Q: What surface of the bacterial ribonuclease VapC does this antibody Fv cover?
Target: MSFVLDTDHCVAVLRGRLDVNRFVEPGAMLYITAITVSELIYGAHKSDRPEVHMAAIDELLAAVVVLPFDTSAARQTGQLKDGLRRAGLLPGEADLQIAGIVLSYGHTLVTHNRRHFERVPGLELVDWL
Starting Fv: VH: QVQLQQSRAELARPGASVKMSCKASGYIFEDFEIQWVKQRPGQALEWIGYIIPEDGETKNNQKFKDKATLTADKSSSTAYMQLSSLTSDDSAVYYCARKFLNTAYWGQGTTLTVSS VL: DIVLTQSPAILSVTPGDSVSLSCRASQSVEYSLHWYQQRSHESPRLLITYAKVLASGIPSRFSGNGSGTDFTLNINSVETEDFGMYFCQQDDALPYTFGGGTKLEIK

Folding the sequences together gives this model.
Amino acid sequence: MSFVLDTDHCVAVLRGRLDVNRFVEPGAMLYITAITVSELIYGAHKSDRPEVHMAAIDELLAAVVVLPFDTSAARQTGQLKDGLRRAGLLPGEADLQIAGIVLSYGHTLVTHNRRHFERVPGLELVDWL
Amino acid sequence: QVQLQQSRAELARPGASVKMSCKASGYIFEDFEIQWVKQRPGQALEWIGYIIPEDGETKNNQKFKDKATLTADKSSSTAYMQLSSLTSDDSAVYYCARKFLNTAYWGQGTTLTVSS
Amino acid sequence: DIVLTQSPAILSVTPGDSVSLSCRASQSVEYSLHWYQQRSHESPRLLITYAKVLASGIPSRFSGNGSGTDFTLNINSVETEDFGMYFCQQDDALPYTFGGGTKLEIK
């Protein structure tokens, strides 16, 4: 079972509030999406000490594998977007793209934001916070 | 780049107190435990305790409960350890450390010599 | 307190040899066992975290195995910079504790 950390979990790790090693077998590969990387970098640039926060992000990136928003993820995102729009459940674009990436790999999304993702068909969710 | 810079070597007499420092840089100081470790010459490492600088919460090894006092100053990103009622058994190198994910960062150590 | 017993106390080898160092815990620490290297007059250096995860910047000739009470650090093809002290450490239960160490020395 492979896990993709949502932005909220990455923030918890970066703030010393979450030890991911307690939830997985040692040596298990942890993933994040390129969308989450973008969100973390934005948060760092917006902060009062961008260089310190960017250094913390670099420490995280050295320990995880970043999943790209590729053509497979884009196809998933497009299909998902239409279905959720028709149901009146369309989340923000970043959440939609994260869901598309995770679905394209068949991984489990780790998020505290169940409301944003619980309506996504076929998306496995877990919350470690 | 994460760095822990410790204060210079100390020479003290029995019964005195000393306060040593560990200045952190390169990460969000207040959010992470700073651990303190003792090593007597030729001996194994001993865990003293940790402090979380955000709220000052500490966990101490019972062996050091009345010996070592851990504090932190968020504004200067500096952790402190005060050792009281010094004896020759307190002569050691003292380290501060921070572990994050698959990395650990250690200060260079502060040598304390207690002699009469 | 959880006692970590390391063996052997001293291990004399020739560069190029492969070695195994043992750490045994007095009660289960699950995977919360970490290995440190300490060269003379230096601070400890994390090699292996959570029993078998290679620390950042550590060469792949180092590996770890075990869970519960029995743990092993392996060094495949020892290099000259590998001589020094090796400590195991647990952070499963307070107080955190260290093993007594294994000295790896040149034969």
């Amino acid at each position: 079972m492979s896990f993709v950390l949502d932005t909220d979990h990455c923030v918890a790790v970066l703030r010393g509030r979450l030890d991911v090693n307690r939830f997985v077998e040692p040596g298990a590969m942890l993933y994040i999406t390129a969308i989450t990387v973008s969100e973390l970098i934005y948060g760092a640039h917006k902060s009062d000490r961008p260089e310190v926060h960017m250094a913390a992000i670099d420490e995280l990136l050295a320990a995880v594998v970043v999943l790209p928003f590729d053509t497979s993820a884009a196809r998933q995102t497009g299909q998902l977007k239409d279905g959720l729009r028709r149901a009146g459940l369309l989340p923000g674009e970043a959440d939609l793209q994260i869901a598309g990436i995770v679905l394209s790999y068949g991984h489990t999304l780790v998020t505290h934001n169940r409301r944003h993702f619980e309506r996504v068909p076929g998306l496995e969710l877990v919350d470690w916070l | 780049q994460v760095q822990l810079q410790q204060s210079r070597a100390e020479l003290a007499r029995p019964g005195a107190s000393v306060k040593m420092s560990c200045k952190a840089s390169g990460y969000i100081f207040e959010d992470f435990e700073i651990q303190w470790v003792k090593q007597r010459p030729g001996q194994a490492l001993e865990w003293i305790g940790y402090i979380i600088p955000e709220d000052g919460e500490t966990k101490n090894n019972q062996k050091f409960k009345d010996k070592a006092t851990l504090t932190a100053d968020k504004s200067s990103s500096t952790a402190y350890m005060q050792l009281s009622s010094l004896t020759s058994d307190d002569s050691a190198v003292y380290y501060c450390a921070r572990k994050f994910l698959n990395t650990a960062y250690w200060g260079q150590g502060t040598t304390l010599t207690v002699s009469s | 307190d959880i006692v970590l017993t390391q063996s052997p106390a001293i291990l004399s080898v020739t560069p190029g040899d492969s070695v195994s160092l043992s750490c045994r815990a007095s009660q289960s620490v699950e995977y919360s066992l970490h290995w440190y290297q300490q060269r003379s007059h230096e601070s400890p250096r994390l090699l292996i975290t959570y029993a078998k995860v290679l620390a950042s910047g550590i060469p792949s000739r180092f590996s770890g195995n075990g869970s519960g009470t029995d743990f092993t650090l392996n060094i495949n093809s020892v290099e000259t910079e590998d001589f020094g002290m090796y400590f195991c450490q647990q952070d499963d239960a307070l107080p955190y504790t260290f093993g007594g160490g294994t000295k790896l020395e040149i034969k």

A: It covers helices and adjoining loops, where hydrophobic V13, L14, L60 and A63 lie among charged R15, R17, D19 and E59. The heavy chain reaches across to H53, and the light chain lies over N21 and P26. Antibody residues carry H: or L:, target residues have no prefix, and numbering is sequential along each chain. Every structure and outcome here, whether gain, loss or no change, is computed rather than measured.

Q: What does H:G26A+H:R98D+H:F100Y do? H:G26 grazes V52 and A55, H:R98 forms a salt bridge with E59, and H:F100 packs against V13 and E59.

A: Predicted binding is weaker, and the variant has no reliable pose. An aspartate facing E59 would turn attraction into repulsion, a plausible cause, though the edits cannot be separated.

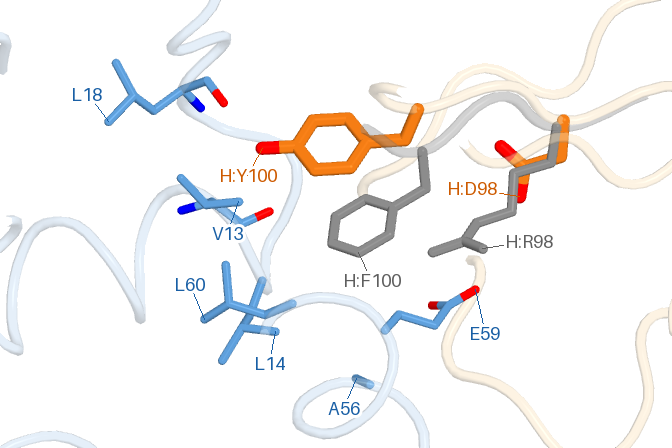
H:F100Y and H:R98D near V13, E59 and L60, with the variant laid onto the earlier pose, old side chains gray, new ones orange and target residues blue. Only one of the repeated predictions is pictured each time, with dashes for its possible hydrogen bonds; the text goes by what most predictions agree on, which may be fewer bonds.

Q: And H:I28V, where the CDR-H1 isoleucine rests against H53?

A: Predicted binding is essentially unchanged. Valine touches V52 and H53, so a smaller branched side chain seems to serve equally well. The starting design remains the current lead.

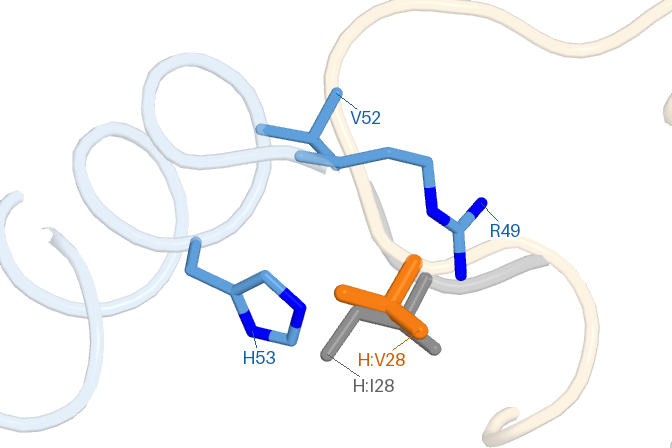
H:I28V beside R49, V52 and H53.

Q: H:N102, in CDR-H3, only brushes N21 and A63. What about H:N102Y?

A: This edit is expected to reduce affinity. The complex cannot be placed with confidence, so no contacts explain why. The larger ring may not fit the loop as it stands.

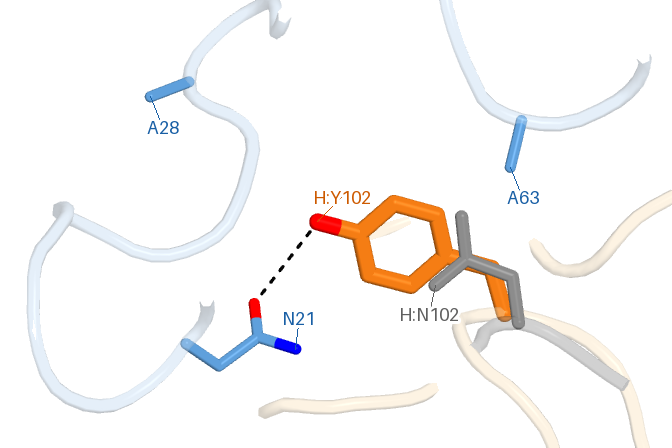
H:N102Y with N21, A28 and A63.

Q: Take H:Y27D+H:Y105K+L:Y50F. H:Y27 skims V52, H:Y105 hydrogen-bonds to and packs against E59, and L:Y50 hydrogen-bonds to D19 while contacting N21 and P26.

A: Predicted binding is reduced, and the pose is uncertain. Phenylalanine lacks the hydroxyl that bonds to D19, and the heavy chain trades aromatic rings for charges. Any of these could be responsible.

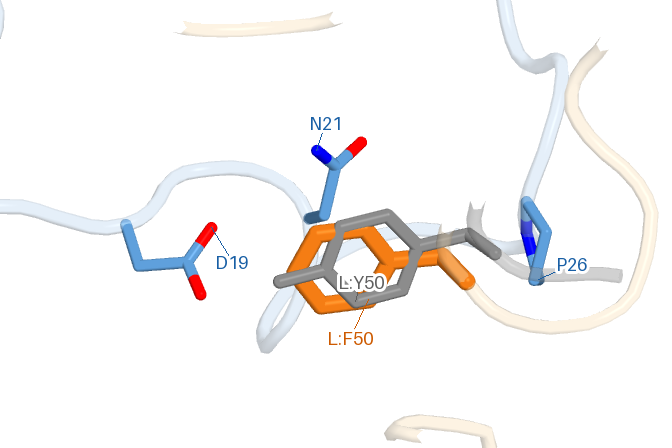
L:Y50F next to D19, N21 and P26.

Q: How does H:I28Q+H:E54M fare? H:I28 lies against H53, and H:E54 in CDR-H2 pairs with R17.

A: The variant has weaker predicted binding and no dependable pose. Methionine cannot form the salt bridge, and glutamine makes a hydrophobic contact polar. Either or both may matter.

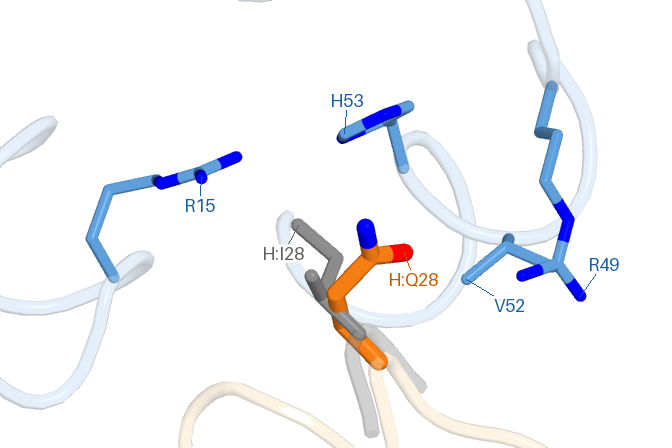
H:I28Q among R15, R49, V52 and H53.

Q: What about H:F100L alone, at the CDR-H3 ring that meets V13 and E59?

A: Predicted binding is reduced, with no well-defined complex. Leucine is still hydrophobic, so this spot probably needs the size and flat shape of phenylalanine.

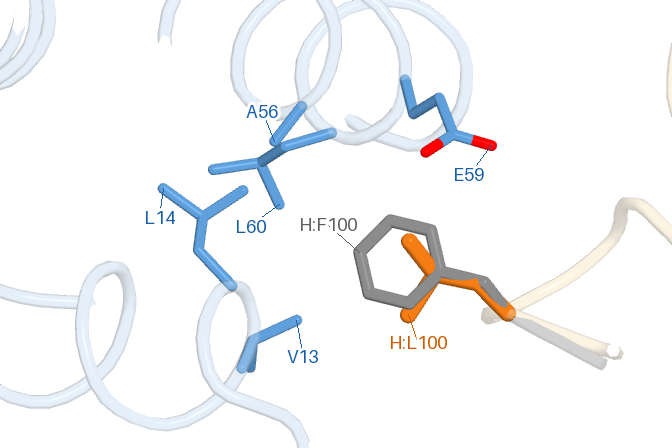
H:F100L surrounded by V13, L14, A56, E59 and L60.

Q: Consider H:F32L+H:N102Y+H:A104G. H:F32 packs against L14, R15 and G16, H:N102 lightly touches N21 and A63, and H:A104 has no lasting target contact.

A: Predicted binding is much stronger, and this variant becomes the current lead. H:Y102 hydrogen-bonds to N21 and packs against A63, H:L32 only grazes L14 and G16, and H:G104 stays off the target. H:T103 takes over from H:Y105 in hydrogen-bonding to E59, L:K52 gains a salt bridge with E25, and H:L101 leaves A63.

Since H:N102Y alone is unfavorable, context matters. The smaller residues may let CDR-H3 settle in a way that accommodates the tyrosine, but the credit belongs to the combination.

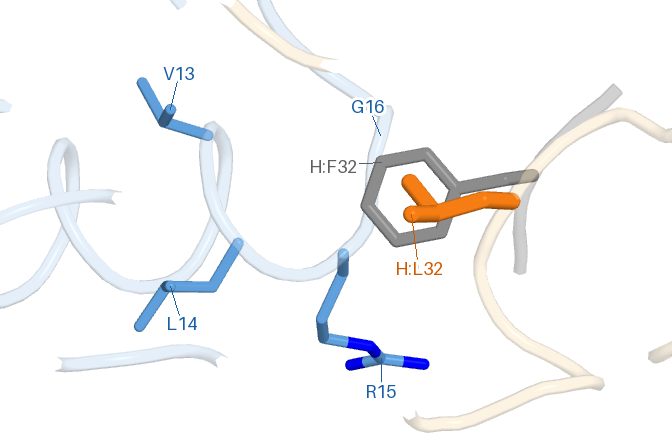
H:F32L alongside V13, L14, R15 and G16.

Q: In the current lead, H:L101 sits against V13 and L60. What does H:L101Y do?

A: Predicted binding is far weaker. Tyrosine keeps V13, reaches V20 and hydrogen-bonds to the backbone of L18 and V20, but leaves L60. The hydrogen bonds from H:Y102 to N21 and L:Y50 to D19 disappear. The ring probably crowds a site suited to leucine, and new polar contacts elsewhere, with R15 and E25, do not compensate.

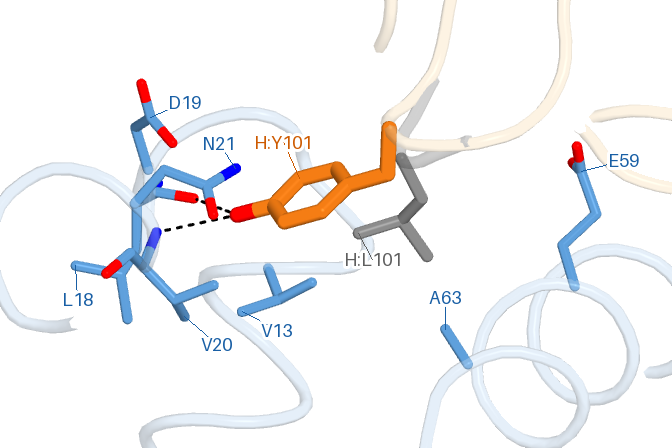
H:L101Y near V13, L18, V20 and N21.

Q: And H:I28V+H:Y102R? H:I28 now contacts V52 and H53, while H:Y102 bonds to N21 and leans on A63.

A: Predicted binding stays about the same, so neither edit is kept. Valine preserves its contacts, arginine just brushes A62 and A63, and H:D31 and H:E54 gain salt bridges with R15. These may offset the lost tyrosine contacts, or the bond to N21 may simply be dispensable.

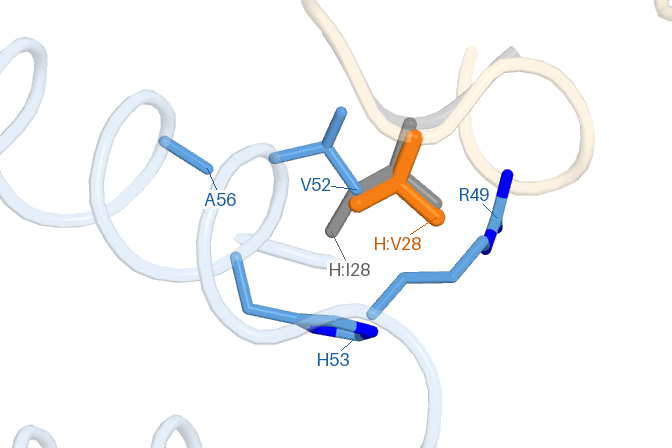
H:I28V facing R49, V52, H53 and A56.

Q: What happens with H:L32Y+L:Y50P+L:V53K? H:L32 skims L14 and G16, L:Y50 bonds to D19 and contacts N21 and P26, and L:V53 rests on P26.

A: The variant is expected to reduce affinity sharply, and it yields no trustworthy pose. Proline removes the ring and hydroxyl and could distort CDR-L2, lysine puts a charge by P26, and tyrosine restores bulk at H:32. Their separate effects are unknown.

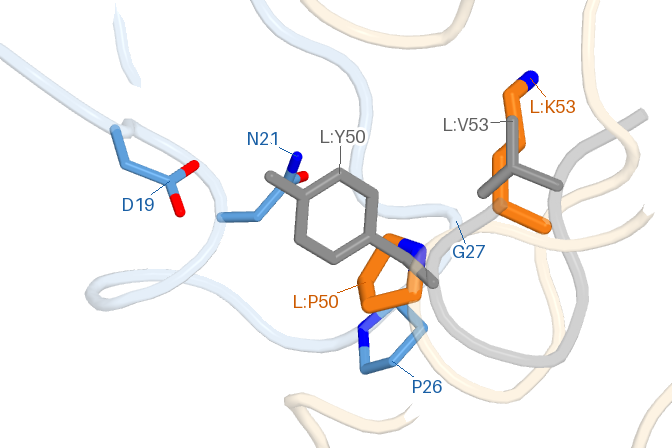
L:Y50P and L:V53K by D19, N21, P26 and G27.

Q: How about H:L32Q+H:F100I+L:S32Q? H:L32 has its light contact with L14 and G16, H:F100 packs against V13, L14 and E59, and L:S32 hydrogen-bonds to R22.

A: Predicted binding is greatly reduced, and the binding position is unresolved. Losing the H:F100 ring is a likely contributor, given the leucine result, although either glutamine could add to the loss.

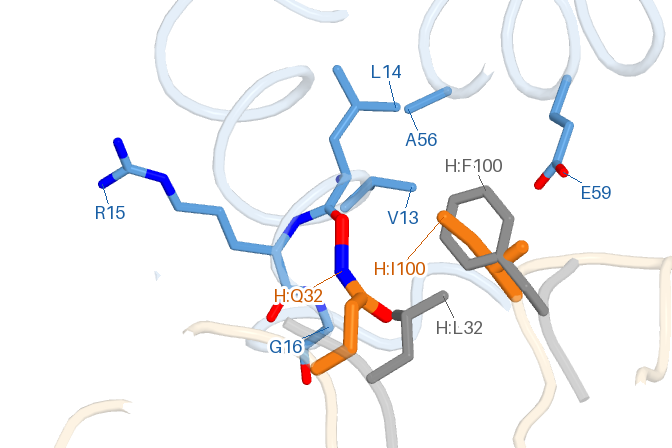
H:F100I and H:L32Q near V13, L14, R15 and E59.

Q: H:D31, in CDR-H1, lies against R15. What does H:D31W change?

A: Predicted binding is improved, and the edit joins the current lead. Tryptophan packs against L14, R15 and H53, while H:E54 gains salt bridges with R15 and R17. The broad indole probably covers surface that aspartate cannot reach, and its face suits an arginine neighbor.

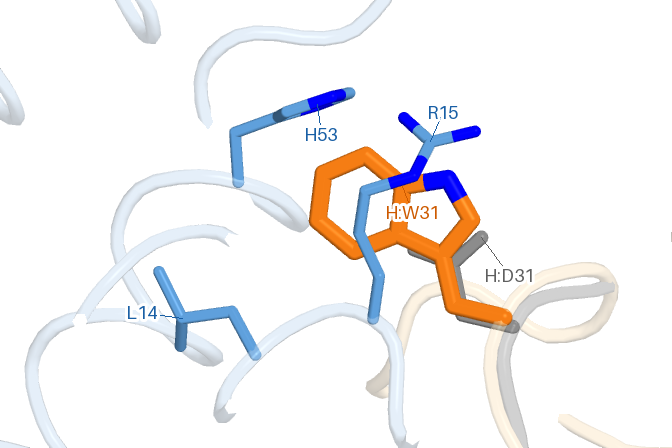
H:D31W with L14, R15 and H53.

Q: Take H:L101V+L:K52G+L:D92Y. H:L101 contacts V13 and L60, L:K52 pairs with E25 and lies against it and P26, and L:D92 forms a salt bridge with R22.

A: Predicted binding is weaker. Valine packs only against A63, and neither light-chain replacement keeps a steady contact. H:F100 picks up L60 and H:Y102 packs against N21, but L:Y31 leaves E25. The shorter side chain and the lost charge pairs could each contribute.

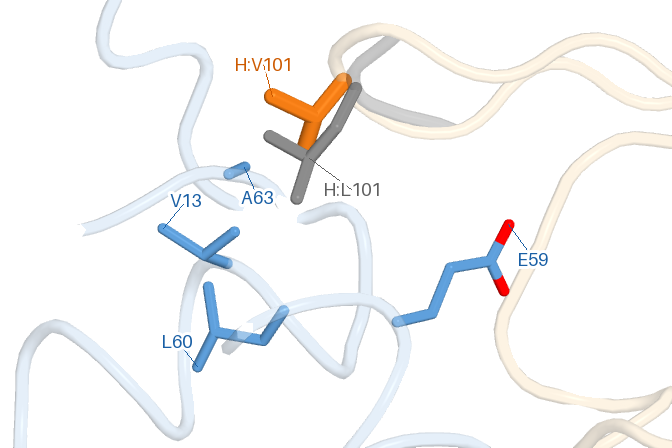
H:L101V among V13, E59, L60 and A63.

Q: What about H:I28V+L:A51I? H:I28 touches V52 and H53, and L:A51 in CDR-L2 makes no consistent target contact.

A: The pair is expected to enhance affinity, and it is carried forward. Valine keeps the same partners, and L:I51 packs against P26. H:Y102 adds packing with N21 and L:Y31 with V24, while L:Y50 leaves P26 and L:K52 loses E25. Because H:I28V alone is neutral in the starting design, the new hydrophobic contact with proline is the likelier cause, though L:A51I is never tested alone.

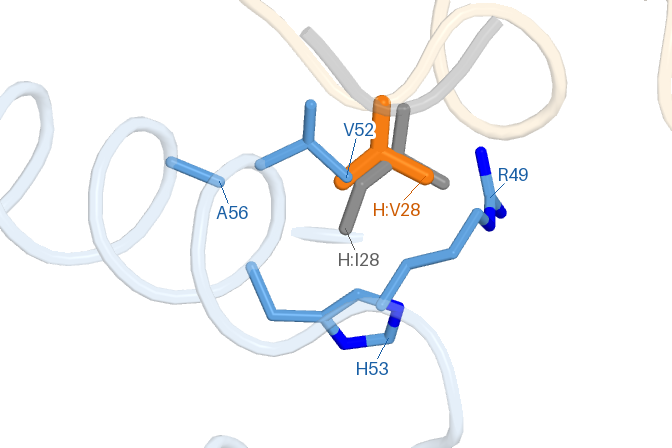
H:I28V set against R49, V52, H53 and A56.

Q: Which design is best overall?

A: The one carrying H:I28V+H:D31W+H:F32L+H:N102Y+H:A104G+L:A51I. Its modelled interface is confident, and its predicted binding is much stronger than at the start.
Final Fv: VH: QVQLQQSRAELARPGASVKMSCKASGYVFEWLEIQWVKQRPGQALEWIGYIIPEDGETKNNQKFKDKATLTADKSSSTAYMQLSSLTSDDSAVYYCARKFLYTGYWGQGTTLTVSS VL: DIVLTQSPAILSVTPGDSVSLSCRASQSVEYSLHWYQQRSHESPRLLITYIKVLASGIPSRFSGNGSGTDFTLNINSVETEDFGMYFCQQDDALPYTFGGGTKLEIK

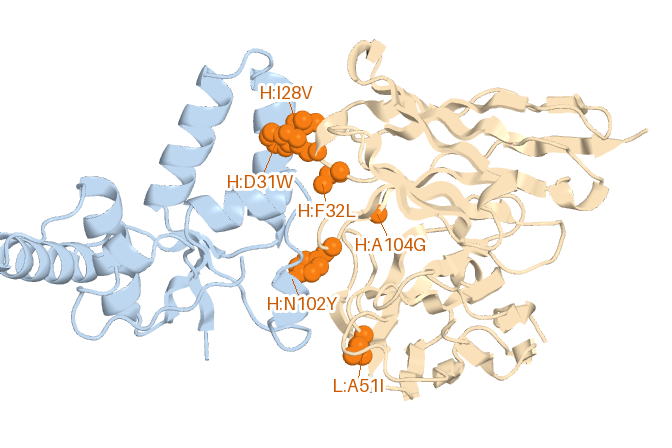
The whole final complex, with the target pale blue, the binder pale orange and side chains that differ from the start as orange spheres.

Q: What does this target want from a binder?

A: The predictions favor a closely fitted hydrophobic center: phenylalanine at H:100 and leucine at H:101 over V13, L14 and L60, with tryptophan at H:31 spanning L14, R15 and H53. Isoleucine or valine serves at H:28, and a branched hydrophobe at L:51 appears to suit P26. Tyrosine at H:102 is favored in company with the smaller H:L32 and H:G104, and arginine is tolerated there in one variant.

Around that center, the best design pairs H:R98 and H:T103 with E59, H:E54 with R15 and R17, L:Y50 with D19, and L:S32 and L:D92 with R22. These polar partners look worth keeping, although none is tested alone.

The predictions argue against trading the H:100 ring for an aliphatic side chain, putting tyrosine at H:101, or adding H:N102Y by itself. With less certainty, they also disfavor shortening H:101, placing an acid opposite E59 and replacing L:Y50.